Client: The target is gamma-glutamylcyclotransferase from Comamonadaceae: MPHSAGPAGPTRHVFVYGTLRAGGRNDIARFSPAPEHVADASIAGTLYDLGSYPGAVLGGTARVVGEIYAITSALEAQLDLLEEVKPGDSGEYIKRELKVQAGAKELVCLVYEIHPKRIVGRPVIASGDWLTHMRSIS

The starting nanobody is: EVQLVESGGGLVQPGGSLTLSCAASGFTVSDEIMAWYRQAPGKKRELVAGIIFEDNKGYMDSVKGRFTISRDNAKNSVYLQMNSLRAEDTAVYYCAALVFNGVIRLYWGQGTLVTVSS

In silico complex, binder last:
């Protein structure tokens, strides 16, 4: 069931900042149906180190580094499952829609924000860049 | 060939209990993310519960404390224990698996109907 040349389902955009990033543990390109990379980007938010994965809290003056992908509804369902079953209780991540600058244009993107209860006592990743952070501590 | 077969649905009164079962073939349930979804008439399919290695479990807020996902690795099966059922739990329940075999792909069962009605 690779990409189909038939009628496409609704296309959504997702901003990924953690393990789904290119080169990350759960690199989004490994999924089927495969996403299409749209742009590298950043969003306003604070990135926290939760151990084997990060969480971002949106807003404020800090930046979170990530990537925008175009995805099908089938891939969205897979990402929802992955984000929901990561260590901890259901509802650890909050599914948001956020306008994100993608080069010269602005796209409405899905973003999986960490629930504020999960960042209590967790370190901030000052760079906002999960992959750089993981290389510095591995 | 990956297959997921649900069973255990039925009619139950509010406050009652049901156990849904999902028998898997074509992969090992302990190696992959397993989940239960549900779809009520006229609504989008939604994630109910998921389970991964070492029994890490997640639940949607409205079912926490009432539903329990579990697996039996010897029977290659996953279960959803549903207690304190409410009318809003009425839906077709689907077993799902996120299976890595060169690529990561989500597979679905055919579904089992749960009706909660007085």
């Amino acid at each position: 069931m690779p990409h189909s040349a038939g009628p496409a389902g609704p296309t959504r955009h997702v901003f990924v900042y953690g393990t789904l990033r290119a080169g990350g543990r759960n690199d989004i390109a490994r999924f089927s149906p495969a996403p299409e990379h749209v742009a590298d980007a950043s969003i306003a938010g604070t990135l926290y180190d939760l151990g084997s994965y990060p969480g971002a809290v949106l807003g404020g003056t800090a930046r979170v580094v990530g990537e925008i992908y175009a995805i099908t509804s089938a891939l969205e369902a897979q990402l929802d499952l992955l984000e929901e079953v990561k260590p901890g209780d259901s509802g650890e991540y909050i599914k948001r829609e956020l306008k994100v600058q993608a080069g010269a244009k602005e796209l409405v993107c899905l973003v999986y924000e960490i629930h504020p209860k999960r960042i209590v006592g967790r370190p901030v990743i000052a760079s906002g860049d999960w992959l750089t952070h993981m290389r510095s501590i591995s | 060939e990956v297959q997921l077969v649900e069973s255990g649905g039925g009619l139950v009164q509010p406050g009652g209990s049901l156990t849904l079962s999902c028998a898997a073939s074509g992969f090992t349930v302990s190696d992959e993310i397993m989940a239960w979804y549900r779809q009520a008439p006229g609504k989008k399919r939604e994630l109910v519960a998921g389970i991964i290695f070492e029994d890490n479990k997640g639940y949607m807020d409205s079912v926490k404390g009432r539903f329990t996902i579990s697996r039996d690795n010897a029977k290659n099966s996953v279960y959803l224990q549903m207690n304190s059922l409410r009318a809003e739990d009425t839906a077709v329940y689907y077993c799902a698996a996120l299976v890595f075999n060169g690529v990561i792909r989500l597979y679905w069962g055919q579904g089992t109907l749960v009706t909660v009605s007085s």

Consultant: Every structure and change in binding described here is a prediction, not a measurement.

Client: Numbering sequentially along each chain, what does F to R at position 100, in the binder's CDR3, do?

Consultant: F100 rests against the target's R30. The swap is predicted to be tolerated, with arginine just grazing the target's N26 and R30, so the ring seems dispensable here. The starting design remains the parent, the best so far.

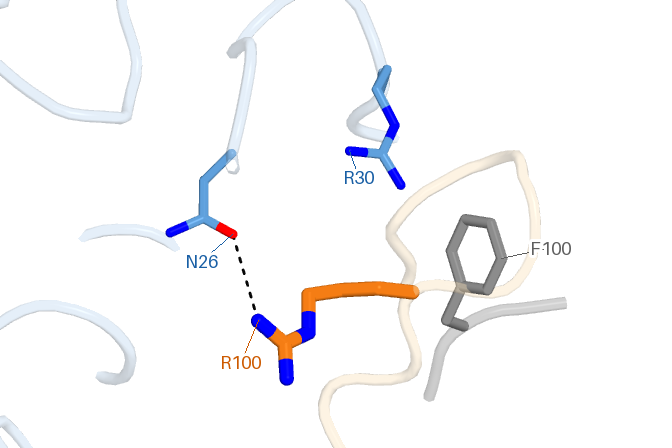
F to R at position 100 near target N26 and R30, with the old side chain gray, the new one orange and target residues blue. Throughout, dashed lines are the polar contacts of just the one model drawn; the text follows the consensus of the predictions, so the two can differ.

Client: And A to R at framework position 35?

Consultant: A35 sits against the target's helical L81. This is predicted to be damaging, and no reliable pose emerges. Arginine is probably too large for the space.

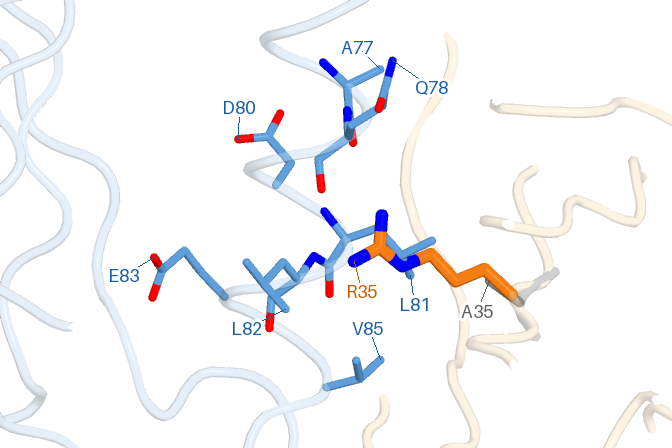
A to R at position 35, overlaid on the parent's pose near target Q78, L81 and V85.

Client: What about Y to A at position 59, I to V at 104 and L to I at 106?

Consultant: In CDR2, Y59's backbone hydrogen-bonds to target S90. In CDR3, I104 pairs backbones with target R30 and S32 and lies against R30 and F31, while L106 meets target A77 and Q78. Together the swaps are predicted to be damaging. The pose is uncertain, and no single swap can be blamed.

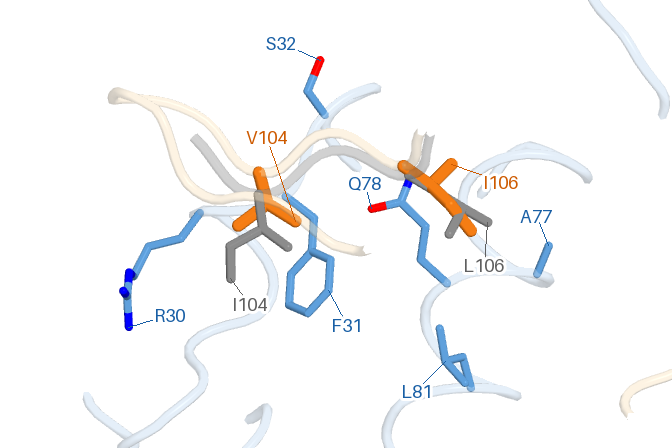
I to V at position 104 and L to I at 106, overlaid on the parent's pose near target R30, F31, A77 and Q78.

Client: And G to I at position 50, Y to K at 59 and I to L at 104?

Consultant: G50 in CDR2 skims target V85, Y59 bonds to target S90, and I104 lies along target R30 to S32. This variant is predicted to be damaging. Without a dependable pose, the cause stays open.

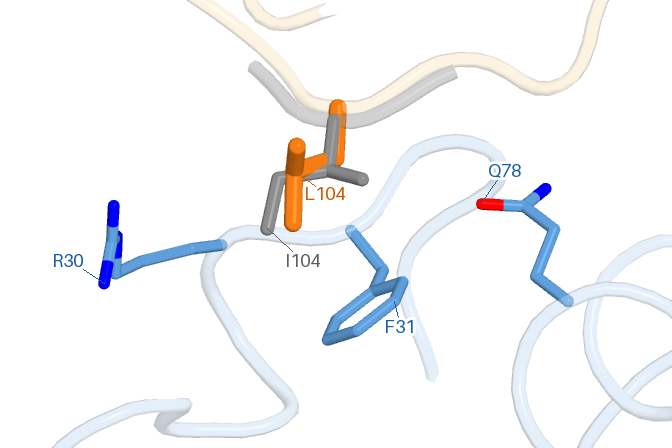
I to L at position 104, overlaid on the parent's pose near target R30, F31 and Q78.

Client: How does A to Y at position 35 fare?

Consultant: Replacing the methyl group that meets target L81 is predicted to be severely damaging. No clear pose results, and a ring probably cannot fit so close to the helix.

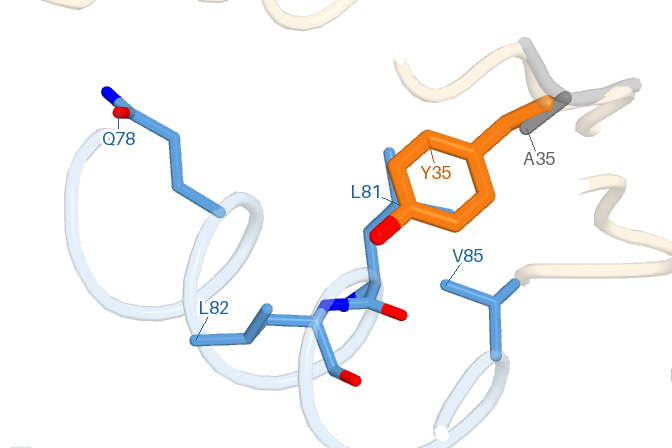
A to Y at position 35, overlaid on the parent's pose near target L81, L82 and V85.

Client: What about R to D at position 105?

Consultant: R105, in CDR3, hydrogen-bonds to target S32. The swap is predicted to be damaging and leaves the pose unresolved. Aspartate, shorter and oppositely charged, may be unable to keep that bond.

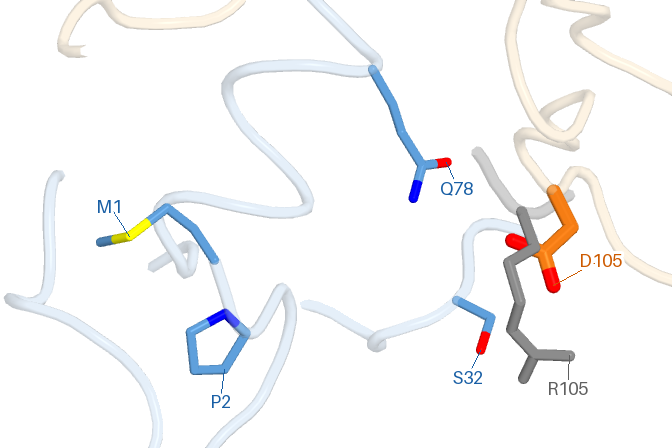
R to D at position 105, with target S32 and Q78.

Client: And V to N at position 103?

Consultant: V103, also in CDR3, leans on target S32. Asparagine is predicted to be tolerated, and the parent stays. It only brushes target R30 and S32. The binder's G102 gains a backbone bond to R30 while its L106 loses target A77, changes that may offset each other.

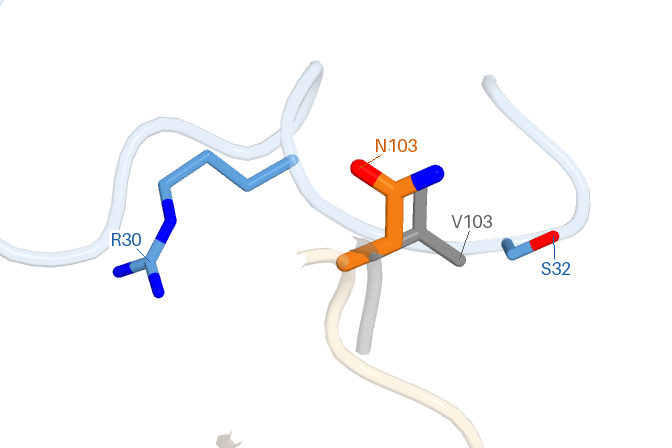
V to N at position 103, with target R30 and S32.

Client: What does A to L at position 35 do?

Consultant: The alanine touches target L81, and exchanging it for leucine is predicted to be highly damaging, with no trustworthy pose. Charged, aromatic and aliphatic replacements all lose ground, which points to size as the problem.

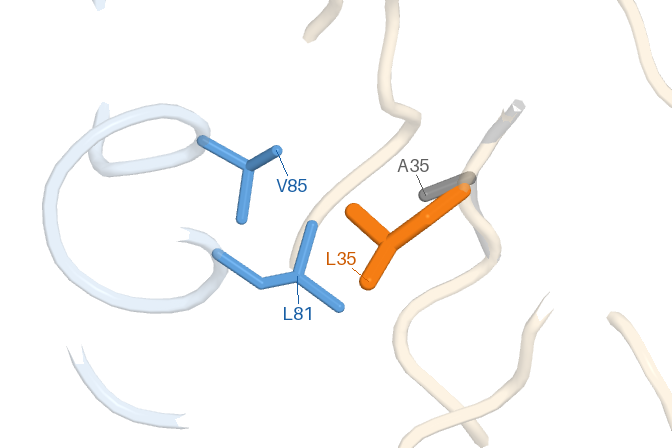
A to L at position 35, overlaid on the parent's pose near target L81 and V85.

Client: And I to N at position 52?

Consultant: I52, in CDR2, hardly reaches target V85. This swap is predicted to be strongly advantageous, and the variant becomes the parent. N52 nestles against V85 and hydrogen-bonds to its backbone. The pose shifts, with the binder's G102 gaining a backbone bond to target R30 and its L106 leaving target A77. The amide likely gives the target's loop backbone a partner that isoleucine cannot supply.

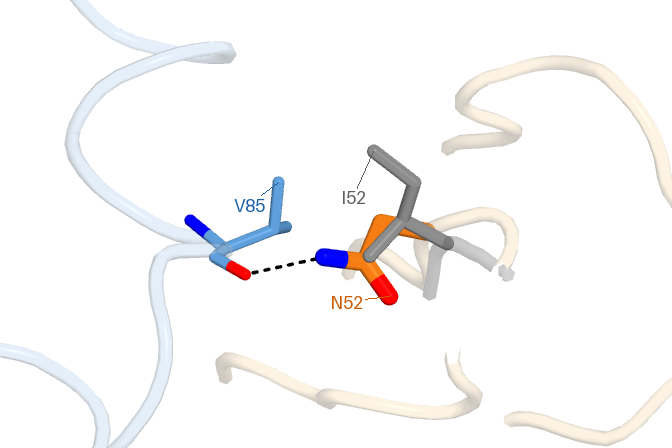
I to N at position 52, with target V85.

Client: What about N to S at position 56?

Consultant: N56, in CDR2, lies against target K86 and P87. Serine is predicted to be tolerated, and the parent is unchanged. It bonds to the backbone of target V85 and K86, while the binder's Y37 bonds to that of target A77. Trading packing for hydrogen bonds seems to come out even.

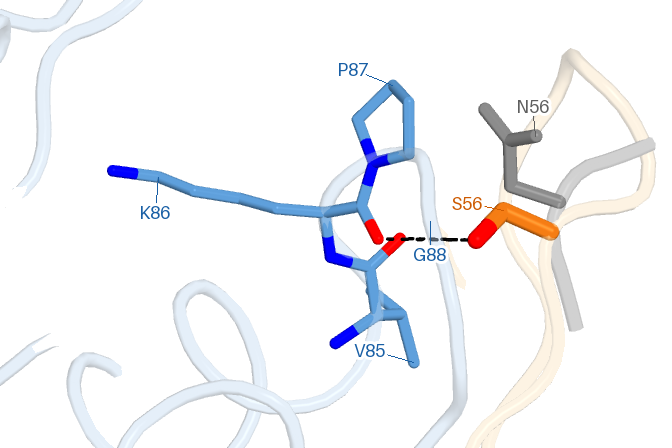
N to S at position 56, with target V85, K86 and P87.

Client: And I to K at position 33?

Consultant: I33, in CDR1, covers target L81, L82 and V85. Lysine is predicted to be very damaging. No pose is reliable, but a charge probably suits this hydrophobic patch poorly.

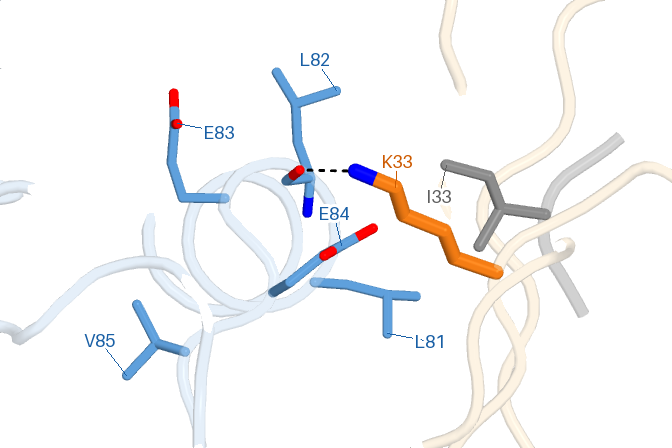
I to K at position 33, with target L81, L82 and V85.

Client: How about N to D at position 56, Y to T at 59 and V to T at 103?

Consultant: On the target, N56 touches K86 and P87, Y59 bonds to S90, and V103 meets S32. The combination is predicted to be tolerated and is not carried forward. D56 keeps P87, T59 grazes target E84, and T103 keeps S32, perhaps because threonine is shaped like valine. Tyrosine at 59 appears unnecessary in this setting.

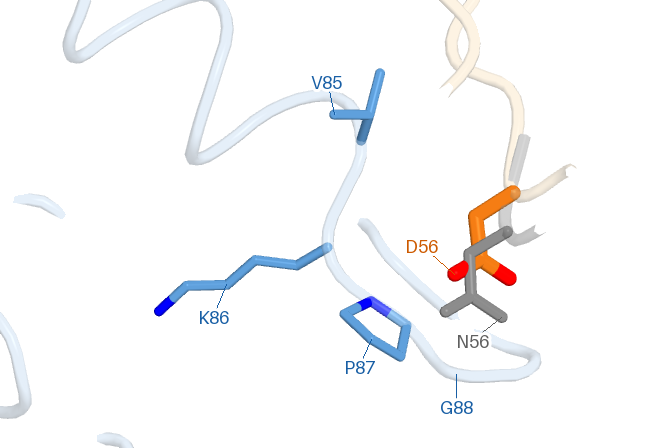
N to D at position 56, with target K86 and P87.

Client: What does N to G at position 101 do?

Consultant: N101, in CDR3, makes only glancing contact with target R30. Glycine is predicted to be advantageous and joins the parent. Its backbone bonds to R30, replacing the bond from the binder's G102. Glycine's flexibility may let the loop turn with less strain.

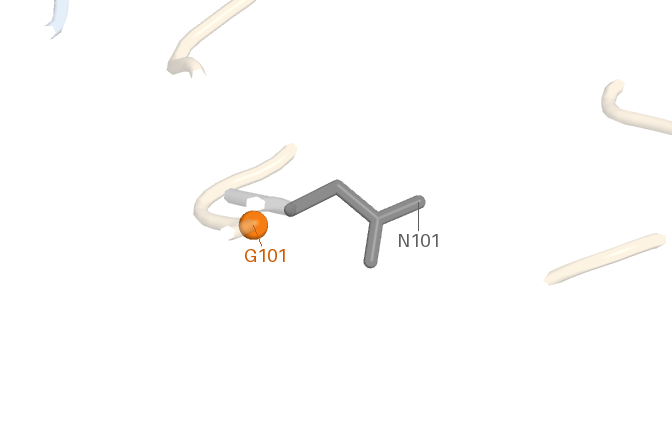
N to G at position 101, with no target residue near enough to draw.

Client: And G to L at position 58, F to W at 100 and L to Y at 106?

Consultant: G58, in CDR2, skims target E84, V85 and S90. F100 now just brushes target N26 and L82, and L106 rests on target Q78. The set is predicted to be severely damaging, with no settled pose. Every swap adds bulk, so crowding is plausible, but it cannot be pinned on one.

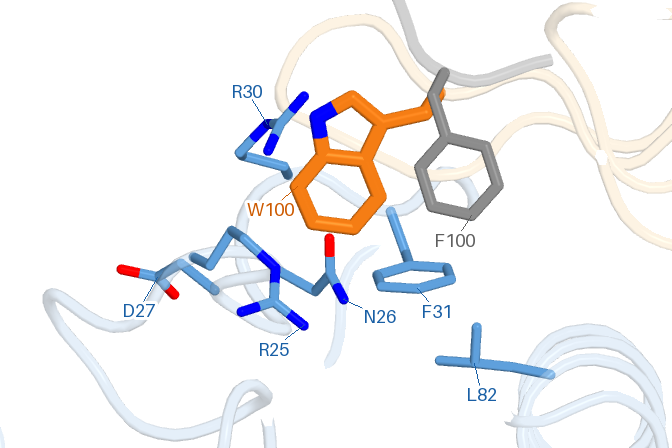
F to W at position 100, overlaid on the parent's pose near target N26, R30 and L82.

Client: What about A to L at position 35, F to L at 100 and G to K at 101?

Consultant: On the target, A35 meets L81, F100 grazes N26 and L82, and G101 bonds to R30. This variant is predicted to be highly damaging. L35 still touches L81, L100 meets L82, and the backbones of L100 and G102 bond to R30, which K101 scarcely reaches. The pose shifts, taking the binder's L47 off target L81 and E84, and its N56 off target P87. Leucine at 35 may wedge the surfaces apart, consistent with its effect alone, though the other swaps could contribute.

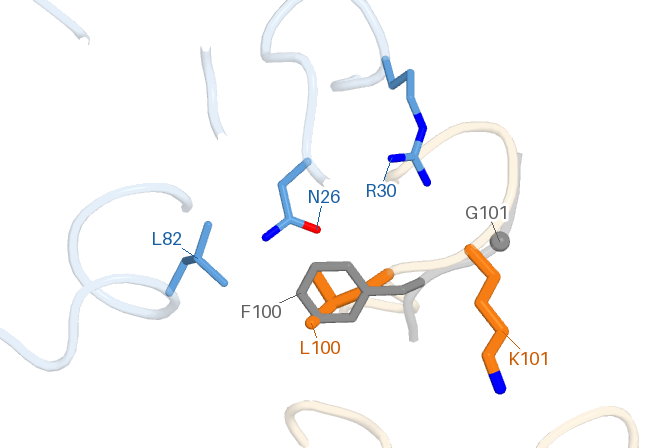
F to L at position 100 and G to K at 101, with target N26, R30 and L82.

Client: And I to S at position 33, V to W at 103 and R to H at 105?

Consultant: I33 covers target L81, L82 and V85, while V103 and R105 both engage target S32. These swaps are predicted to be strongly damaging. W103 lies on target R30, H105 touches S32 and bonds to its backbone, and L106 regains target A77, but S33 only skims L81 and V85. Lost hydrophobic cover is a likely cause, although it is not isolated.

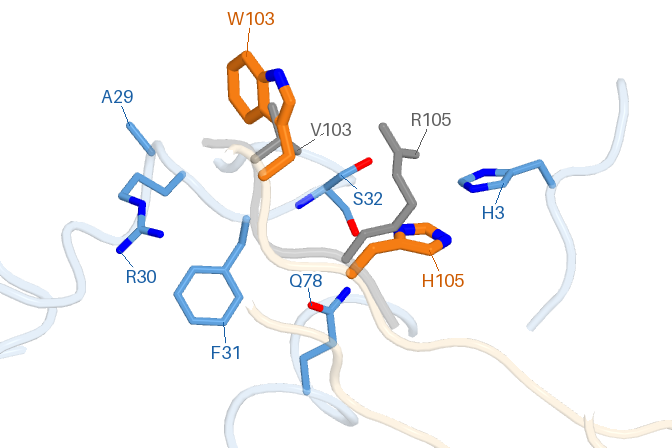
R to H at position 105 and V to W at 103, with target R30 and S32.

Client: How about E to D at position 54, N to S at 56 and G to R at 58?

Consultant: All are in CDR2. On the target, E54 grazes P87, N56 rests on K86 and P87, and G58 skims E84, V85 and S90. The trio is predicted to be advantageous and becomes part of the parent. D54 and S56 both press on P87 and bond to the backbone of target G88. R58 lies along E84 and V85 and bonds to the backbone of target G91. Elsewhere in the binder, F53 gains P87, L98 and F100 gain target L82, and N52 loses its packing against V85. A closer fit to the target's loop probably helps, but the credit is shared.

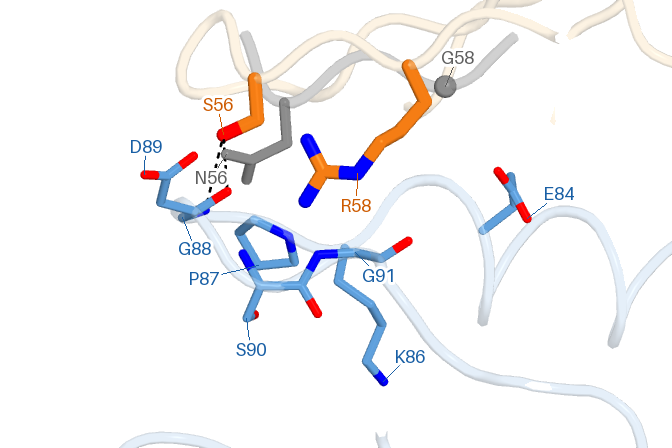
G to R at position 58 and N to S at 56, with target E84, P87, G88 and G91.

Client: And I to R at position 104?

Consultant: I104 pairs backbones with target R30 and S32 and sits against R30 and F31. Arginine is predicted to be very damaging. It keeps the pairing and F31 and bonds to target N26, while the binder's R58 gains a salt bridge to target E84. However, its packing against R30 goes, as do G101's bond to R30 and F100's contact with target L82. The long, charged side chain may unsettle CDR3.

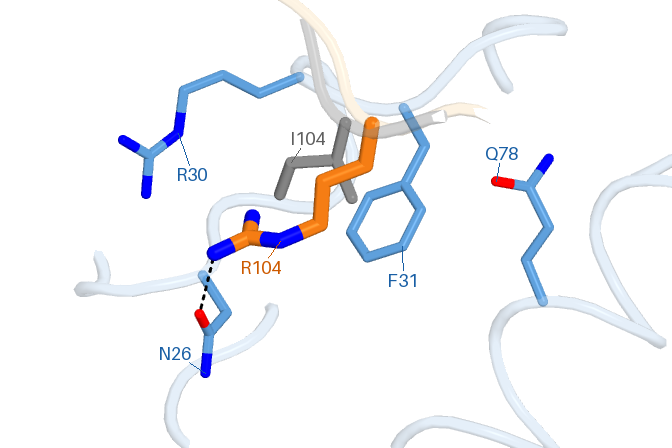
I to R at position 104, with target N26, R30 and F31.

Client: Which design ranks highest overall?

Consultant: It carries N52, D54, S56, R58 and G101. It is predicted to bind far better than the start, with a confidently modelled interface: EVQLVESGGGLVQPGGSLTLSCAASGFTVSDEIMAWYRQAPGKKRELVAGINFDDSKRYMDSVKGRFTISRDNAKNSVYLQMNSLRAEDTAVYYCAALVFGGVIRLYWGQGTLVTVSS

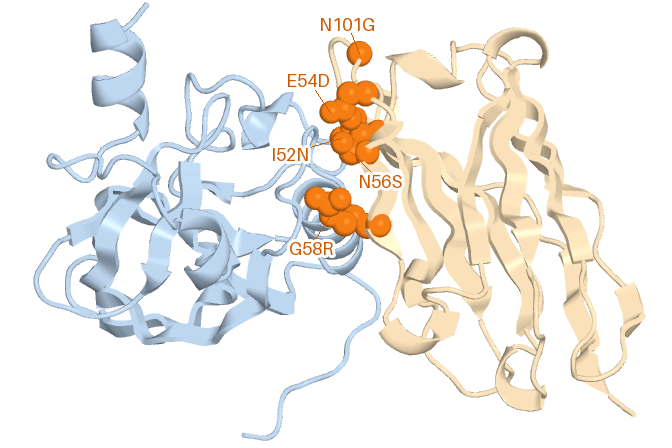
The final complex, with the target pale blue, the binder pale orange and side chains that differ from the start as orange spheres.

Client: What does this target want from a binder?

Consultant: The predictions favor hydrophobic cover over the target's Q78, L81, L82 and V85, supplied by the binder's I33, L47, L98, F100 and L106, with a small alanine at 35. Along the target's loop from V85 to G91, they favor polar CDR2 side chains that bond to backbone: asparagine at 52 above all, then D54, S56 and R58 as a group. Beside the target's R30 to S32, they favor glycine at 101, isoleucine at 104 and arginine at 105.

Binder positions 56, 59, 100 and 103 allow some variation. The predictions argue against bulk at 35, lysine at 33, arginine at 104 and aspartate at 105.